Fitting a nanobody to small ubiquitin-related modifier

A tryptophan in the target's C-terminal tail is the most distinctive residue of this site, which also includes acidic loops and neighbouring strands. The target is small ubiquitin-related modifier (SUMO), and the binder is a nanobody.

Target sequence: MSDTETKPSSQDGGDKKDGEYIKLKVIGQDSSEIHFKVKMTTHLKKLKESYSQRQGVPASTLRFLFEGQRIADNQTPKELGMEDEDVIEVYQEQTGGFWNH

Starting nanobody: EVQLVESGGGLVQPGGSLRLSCAASGFTFSKYSFSWVRQAPGKGLEWIGRIYRLGVTVYNPSLKSLVTISRDNSKNTLYLQMNSLRAEDTATYYCAKEKKGAIVFGGPLHGLDYWGQGTTVTVSS

The two are predicted to dock like this:
Amino acid sequence: MSDTETKPSSQDGGDKKDGEYIKLKVIGQDSSEIHFKVKMTTHLKKLKESYSQRQGVPASTLRFLFEGQRIADNQTPKELGMEDEDVIEVYQEQTGGFWNH
Amino acid sequence: EVQLVESGGGLVQPGGSLRLSCAASGFTFSKYSFSWVRQAPGKGLEWIGRIYRLGVTVYNPSLKSLVTISRDNSKNTLYLQMNSLRAEDTATYYCAKEKKGAIVFGGPLHGLDYWGQGTTVTVSS
Repeated sequence: MSDTETKPSSQDGGDKKDGEYIKLKVIGQDSSEIHFKVKMTTHLKKLKESYSQRQGVPASTLRFLFEGQRIADNQTPKELGMEDEDVIEVYQEQTGGFWNH
Repeated sequence: EVQLVESGGGLVQPGGSLRLSCAASGFTFSKYSFSWVRQAPGKGLEWIGRIYRLGVTVYNPSLKSLVTISRDNSKNTLYLQMNSLRAEDTATYYCAKEKKGAIVFGGPLHGLDYWGQGTTVTVSS
């Protein structure tokens, strides 16, 4: 539900979109680049699902890496130390070299 | 003016150990990832390993038992510890900086934008 009557007027000043949101660049092996704005405290499962849906493949066939480590569904940008403009690399589960687990 | 200066090379006997340093200046060291790369005489470049911004390391499997990479953000310095050295480890050793947002799909040397001049290690009796 992208729009509800109960939130916009009472929380307008407290939910600035830039206060807790960062932009993440999700880059696939084909060099495609999709940008996501996510809250620092939101589980990254939705980003992984949204990317997979746009690529037309199940999320389970992809690995999402930040700084050489896999991103688990329940991890957040805050927990991973992500910053605005950080990059997530996406691989097919059974591809890549020894330099990108 | 990005600078990377390697040091610590020299002559070492087979089986010996050596610690190389890479002093960095001209950029915010803590915001970047780095690689060590070597080149033996007459050979191509061989990637040794990478240390990411947050400290995760990944190594070339053929060298993994030989090397340990570390970083000290307070000193803007990258280190390469080498143990049980062999004659085939004779090479010039380089540190190199990853550019911001670099991806490594094409291999471990992609995205390395600044290199030091190298330090030479000779393993010989």

All structures and outcomes here are computed rather than measured, so read every change in binding as a prediction. Numbering runs sequentially along each chain, without an antibody scheme. Each candidate mutates the parent sequence, meaning the best nanobody so far.

At the start, the binder's CDR1 reaches target Glu83, and CDR2 covers target Phe66 to Gln69, Glu83 and Asp86. CDR3 lies along target Ile27 to Gln29, Glu89 and Tyr91. The framework, CDR2 and CDR3 all meet the target's tryptophan, Trp99.

1. Q: Is S33I+L54N+F105I predicted to hold the target more firmly than the starting nanobody does? A: No, far less firmly. In the parent, Ser33 of CDR1 grazes target Glu67, Leu54 of CDR2 rests against target Phe66, and Phe105 of CDR3 spans both strands. The candidate has no reliable pose. Reduced nonpolar surface at 54 and 105 is a plausible cause, but the mutations cannot be judged separately.

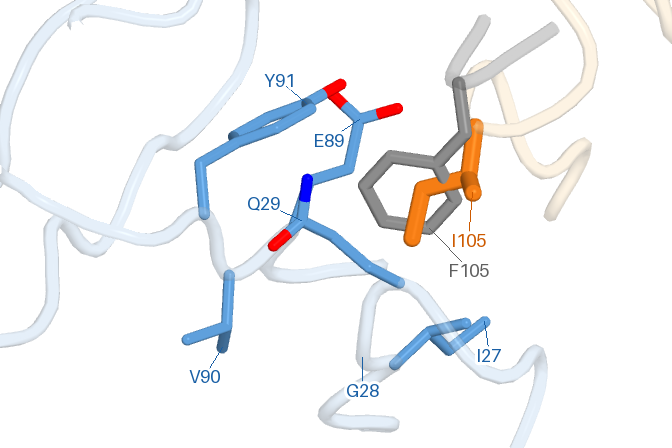
F105I beside target Ile27, Gln29 and Tyr91, with the old side chain gray, the new one orange and target residues blue. The close-ups each come from a single predicted structure, whose polar contacts are dashed; some don't hold up in repeat predictions, and the text doesn't count them.

2. Q: Does I103N+V104Y+F105H enhance modelled binding? A: Yes, it enhances binding and becomes the parent sequence. In CDR3, Asn103 still touches target Ile27 and Glu89, while Tyr104 keeps the backbone hydrogen bonds to target Glu89 and Trp99. His105 retains most of the phenylalanine's contacts and adds hydrogen bonds to the backbone of target Ile27 and Gly28. Elsewhere, binder Arg50 bonds to the target's Trp99 backbone, and the binder's Leu54 backbone to target Glu67. The added polar pairing may explain the gain.

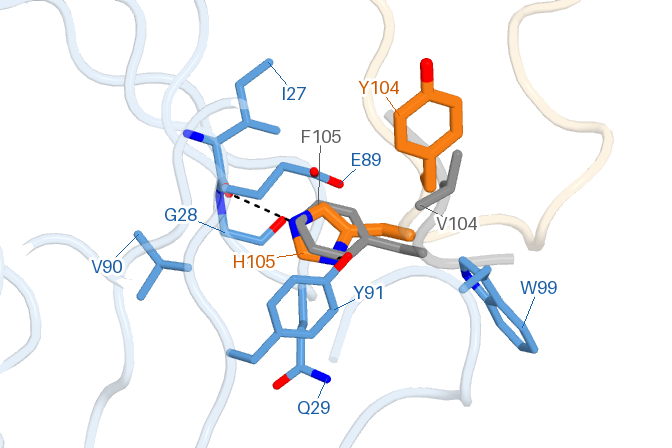
F105H and V104Y with target Ile27, Gly28, Glu89 and Trp99.

3. Q: True or false: R50G+H105F+P108G changes predicted binding very little. A: False; it deteriorates greatly. The glycines remove Arg50's hydrogen bond and Pro108's packing, both with target Trp99. Phe105 covers the same patch as histidine, but its ring cannot hydrogen-bond to the backbone there. Binder Arg53 also trades its salt bridge with target Glu83 for one with Glu67. Loosening the tail and the strand together probably outweighs the new contacts.

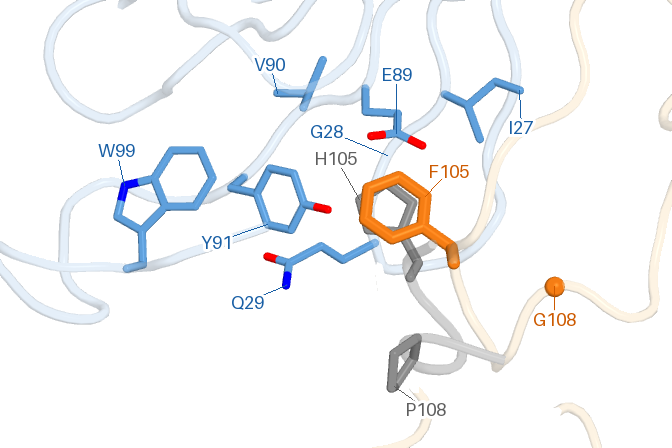
H105F and P108G with target Ile27, Gly28, Tyr91 and Trp99.

4. Q: Is Y104V+H105L+G107N expected to undermine what the parent sequence does well? A: Yes, it undermines it. Val104 loses the backbone bonds to target Glu89 and Trp99, and Leu105 keeps the packing without histidine's hydrogen bonds. Asn107 gives up glycine's faint contact with target Trp99, and binder Trp47 and Arg50 lose their hold on the tail. Valine makes those backbone bonds in the starting nanobody, so its behaviour seems to depend on its neighbours.

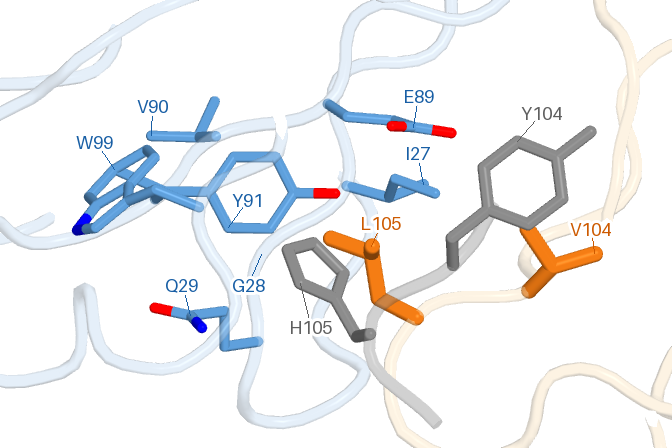
H105L and Y104V with target Ile27, Gly28, Glu89 and Trp99.

5. Q: Would you expect R50K+Y104Q to leave the target more firmly bound? A: No, the prediction is less firmly. Lys50, shorter than arginine and with fewer hydrogen-bond donors, makes no lasting target contact. Gln104 keeps the backbone bond to target Glu89 but loses the one to Trp99. Both mutated positions thus release the tryptophan, and a new bond from binder His105 to target Val90 apparently fails to compensate.

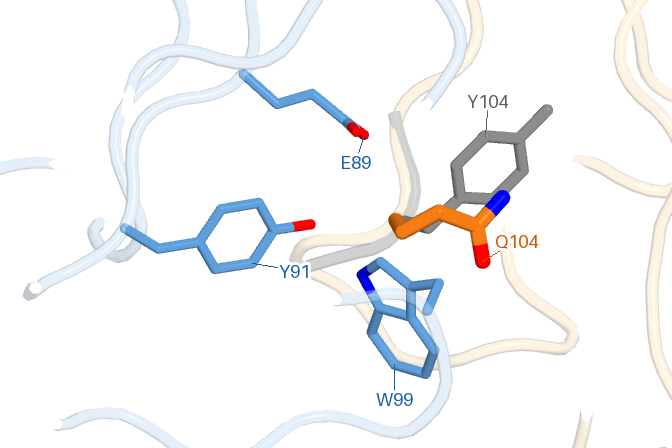
Y104Q with target Glu89, Tyr91 and Trp99.

6. Q: Does Y52F+A102V enhance computed binding? A: No, it reduces it. Phe52 in CDR2 lies against target Glu67 and Gly68 just as tyrosine does, and Val102 in CDR3 loses alanine's marginal contact with target Val87. These local changes explain little. The cost may be indirect, since binder Leu54 loses its backbone bond to target Glu67 and binder His105 its packing against target Ile27.

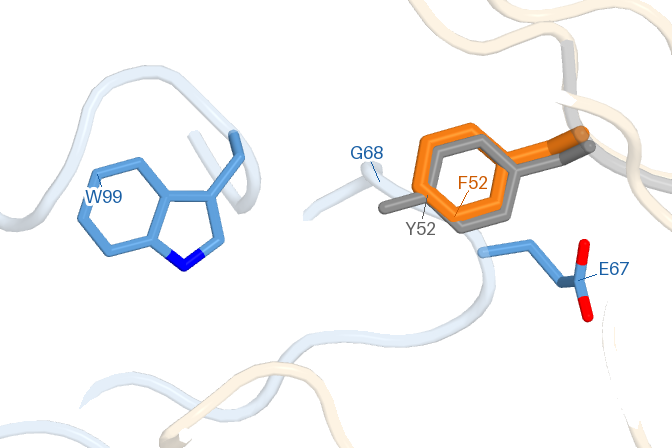
Y52F with target Glu67, Gly68 and Trp99.

7. Q: True or false: K31V+G101I+P108Y makes little difference to modelled binding. A: False; it deteriorates sharply, and no dependable pose emerges. Valine cannot replace the salt bridge from Lys31 in CDR1 to target Glu83. In the parent's CDR3, Gly101 brushes target Val87 and Pro108 sits against target Trp99. Larger residues there could crowd the interface or reshape the loop.

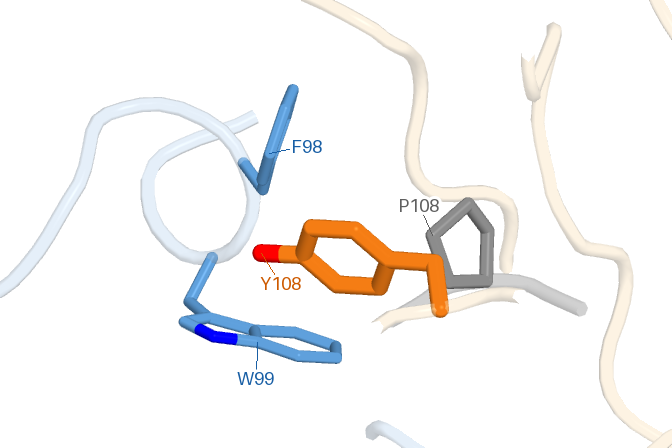
P108Y with target Phe98 and Trp99.

8. Q: Does L54H+Y59F+G107V undermine the parent's predicted hold on the target? A: Yes, severely, leaving the binder's placement uncertain. Leu54 offers a nonpolar surface to target Phe66 and Gly81, which the more polar histidine may match poorly. Tyr59 and Gly107 only skim target Phe98 and Trp99, respectively, although glycine may permit a loop shape that branched valine resists.

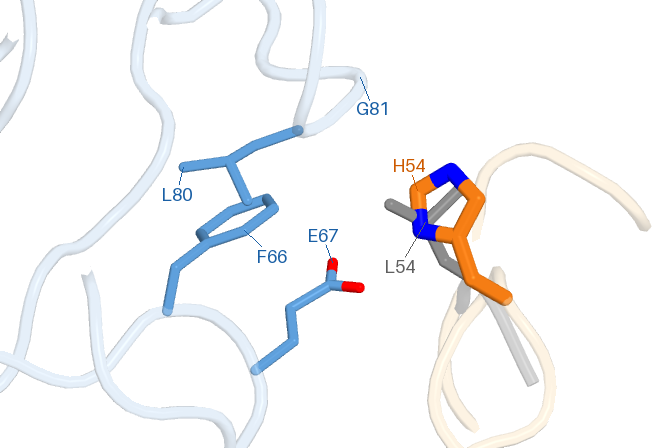
L54H with target Phe66, Glu67, Leu80 and Gly81.

9. Q: Is the target predicted to be held more firmly after Y52D+L54N+N103Y? A: No, far less firmly, and without a trustworthy pose. Asp52 would put a negative charge where tyrosine lies against target Glu67, and Asn54 would offer a polar amide to target Phe66. Tyr103 needs more room than asparagine beside target Ile27 and Glu89. Any of these could contribute.

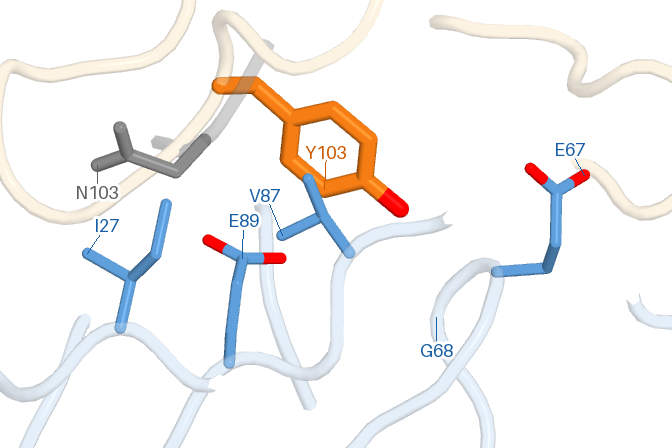
N103Y, laid onto the parent's pose, with target Ile27, Val87 and Glu89.

10. Q: Does N103I+H105F+G107N enhance predicted binding? A: No, it reduces it. Ile103 touches target Ile27 and Glu89 as asparagine does, while Phe105 spreads further than histidine but forfeits the bonds to target Ile27 and Gly28. Position 107 shifts its light contact from target Trp99 to Phe98. Binder Arg50 and Arg53 also let go of target Trp99 and Glu83, respectively. Broader packing seems a poor exchange for these polar links.

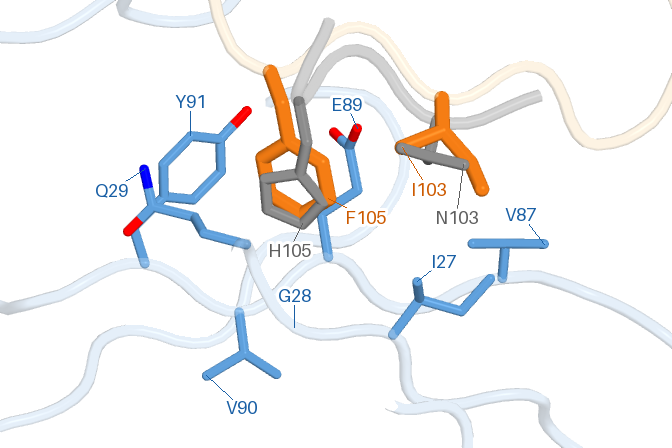
H105F and N103I with target Ile27, Gly28, Glu89 and Tyr91.

11. Q: True or false: Y52F+R53M+Y104D leaves computed binding much the same. A: False; it deteriorates greatly, with no settled pose. Arg53 in CDR2 forms salt bridges with target Glu83 and Asp86, which neutral methionine cannot do. Asp104 would bring a negative charge near target Glu89, and Phe52 drops a hydroxyl near target Glu67. A poorer charge match to this acidic surface is a likely explanation.

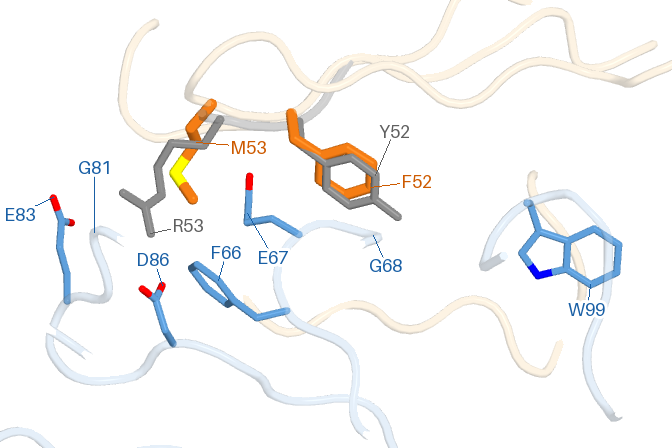
R53M and Y52F, laid onto the parent's pose, with target Glu67, Glu83 and Asp86.

12. Q: Is Y59F+H105S expected to undermine what the parent sequence does well? A: No, it builds on it by a large margin and becomes the new parent. Phe59 in CDR2, like tyrosine, hardly reaches target Phe98. Ser105 bonds to the backbone of target Gln29 and touches Gln29 and Tyr91. Binder Asn103 now bonds to the backbone of target Ile27 and Gly28, histidine's former partners, as well as Val90, and the binder's Tyr104 backbone pairs with target Tyr91 and Trp99. The small serine may let CDR3 settle along the strands, though a contribution from Phe59 cannot be excluded.

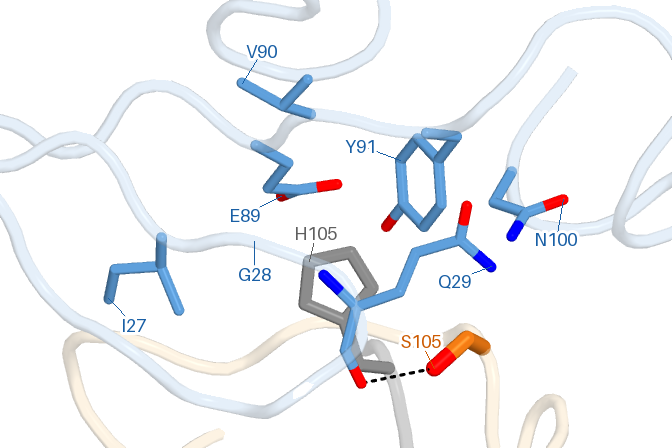
H105S with target Ile27, Gly28, Gln29 and Tyr91.

13. Q: Would you expect R53Q+V58S to grip the target more firmly than this parent? A: No, the modelled grip is far weaker and the pose unresolved. Glutamine can hydrogen-bond but lacks the charge that Arg53 presents to target Glu83 and Asp86. Ser58 removes much of the nonpolar surface that valine sets against target Trp99. CDR2 probably suffers in both places.

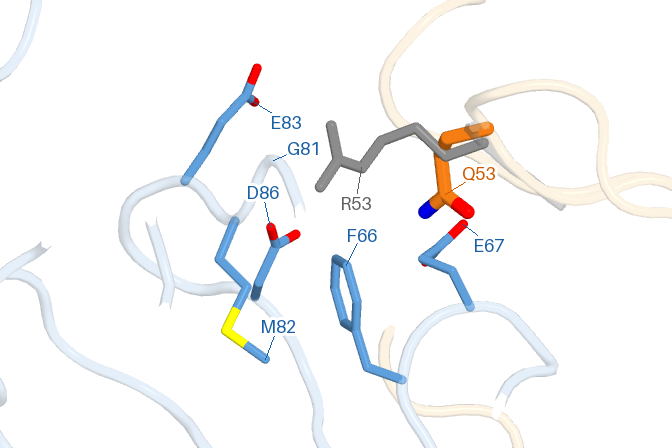
R53Q, laid onto the parent's pose, with target Glu67, Glu83 and Asp86.

14. Q: Does N103I+Y104P+S105F enhance modelled binding? A: No, it reduces it greatly. All three new residues still touch the target: Ile103 at Ile27, Pro104 at Glu89 and Trp99, and Phe105 at Ile27 to Gln29 and Tyr91. Yet the hydrogen bonds from this stretch all disappear. Isoleucine and phenylalanine have no polar side-chain groups and proline has no backbone NH, which suggests that packing alone serves this patch poorly.

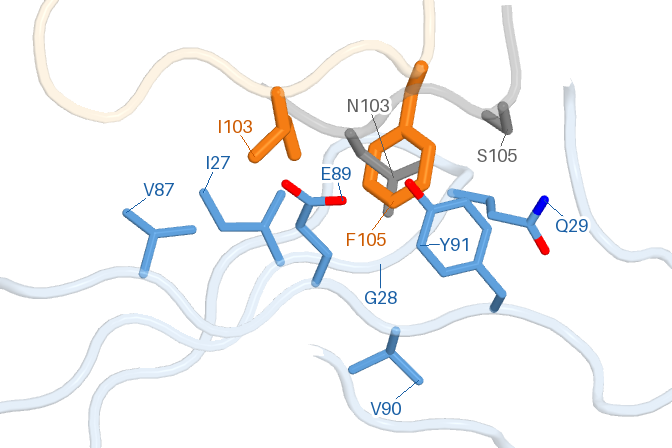
S105F and N103I with target Ile27, Gly28, Gln29 and Val90.

15. Q: True or false: Y52N+R53D+Y104F hardly alters predicted binding. A: False; it deteriorates steeply, and the binder cannot be placed with confidence. Asp53 reverses the charge facing target Glu83 and Asp86, probably turning attraction into repulsion. Asn52 removes the ring that covers target Glu67 and Gly68. Phe104 looks milder, since tyrosine's bonds to target Tyr91 and Trp99 use its backbone, but its effect is not isolated.

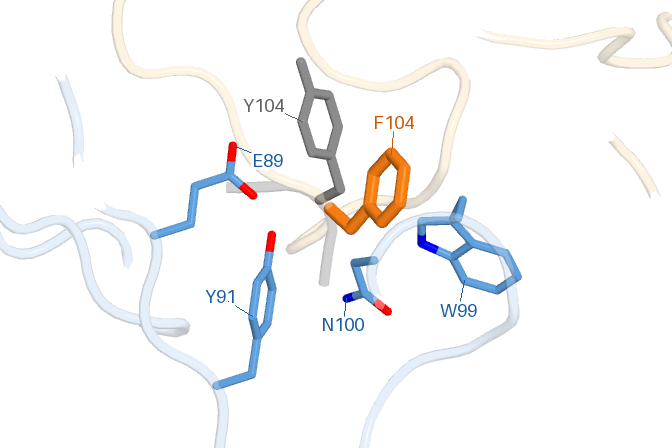
Y104F, laid onto the parent's pose, with target Glu89, Tyr91 and Trp99.

16. Q: Does R53W+N103D+Y104F undermine the parent's computed binding? A: Yes, heavily, and no convincing pose remains. Trp53 offers bulk without charge to target Glu83 and Asp86. Asp103 keeps asparagine's shape but lacks its amide donor for the target backbone, and adds negative charge near target Glu89. Phe104 again removes a hydroxyl in the company of more drastic mutations, so its share is unknown.

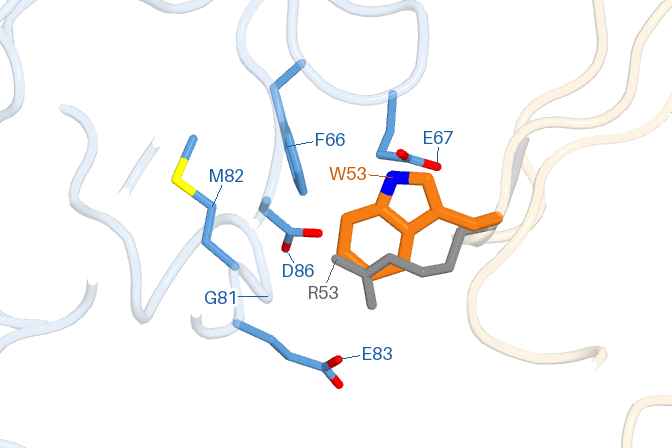
R53W, laid onto the parent's pose, with target Phe66, Glu83 and Asp86.

17. Q: Is Y104P+S105F predicted to leave the target more firmly bound? A: No, less firmly, and the pose shifts. Pro104 exchanges backbone bonds to target Tyr91 and Trp99 for packing against Ile27, Val87 and Glu89, while Phe105 loses serine's bond to target Gln29. Binder Lys100 gains a salt bridge with target Glu83, but binder Trp47 and Arg50 release the tail. Candidate 14 differs only by adding N103I and fares worse, which supports a role for Asn103.

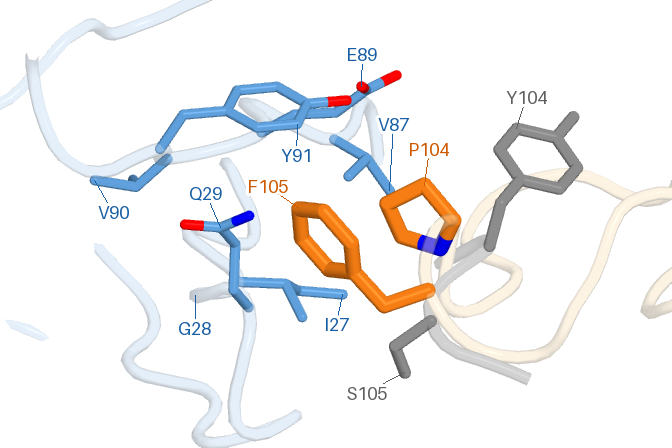
S105F and Y104P, with the parent laid onto the new pose, beside target Ile27, Gln29, Glu89 and Tyr91.

18. Q: Does G107Y+P108L enhance expected binding? A: No, it reduces it drastically, leaving no credible pose. In the parent, Gly107 lightly touches target Trp99 and Pro108 rests against it. Glycine's flexibility beside proline's rigidity often suits a tight turn, so the larger replacements may distort CDR3 or crowd the tryptophan.

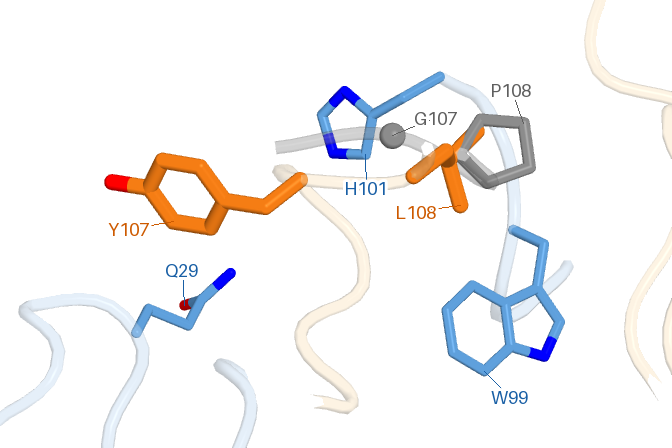
P108L and G107Y with target Gln29, Trp99 and His101.

The best design overall is candidate 12, which carries Y59F+I103N+V104Y+F105S relative to the starting nanobody and is predicted to bind far better.

Final sequence: EVQLVESGGGLVQPGGSLRLSCAASGFTFSKYSFSWVRQAPGKGLEWIGRIYRLGVTVFNPSLKSLVTISRDNSKNTLYLQMNSLRAEDTATYYCAKEKKGANYSGGPLHGLDYWGQGTTVTVSS

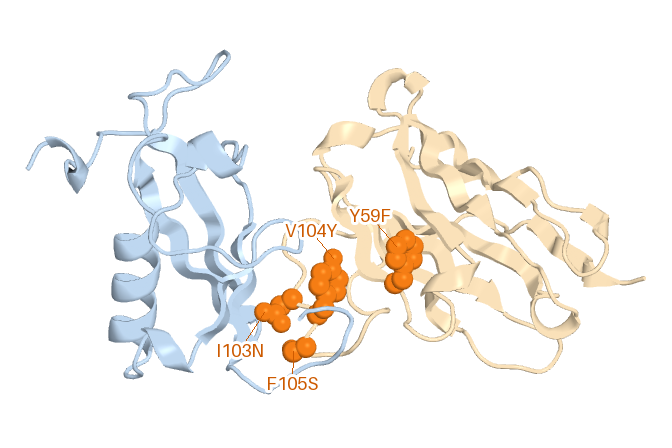
The whole final complex, with the target pale blue, the binder pale orange and side chains that differ from the start as orange spheres.

Because every candidate combines mutations, the preferences of single positions are inferences. Along target Ile27 to Gln29 and Glu89 to Tyr91, the predictions favor a CDR3 that hydrogen-bonds to the target: an amide at binder position 103, an available backbone at 104 and a small polar residue at 105. Opposite target Glu83 and Asp86 they favor positive charge, supplied by binder Arg53 with Lys31 assisting. Over target Phe66 to Gln69 they favor the aromatic and aliphatic surfaces of binder Tyr52, Leu54 and Val56.

Around target Phe98 and Trp99, the favored binder keeps nonpolar contacts from Trp47, Val58, Pro61 and Pro108, a hydrogen bond from Arg50, and glycine at 107. The predictions argue against removing the charge at 53, adding acidic residues near the target's carboxylates, putting polar residues at 54, enlarging 107 or 108, and trading the hydrogen bonds of 103 to 105 for hydrophobic bulk.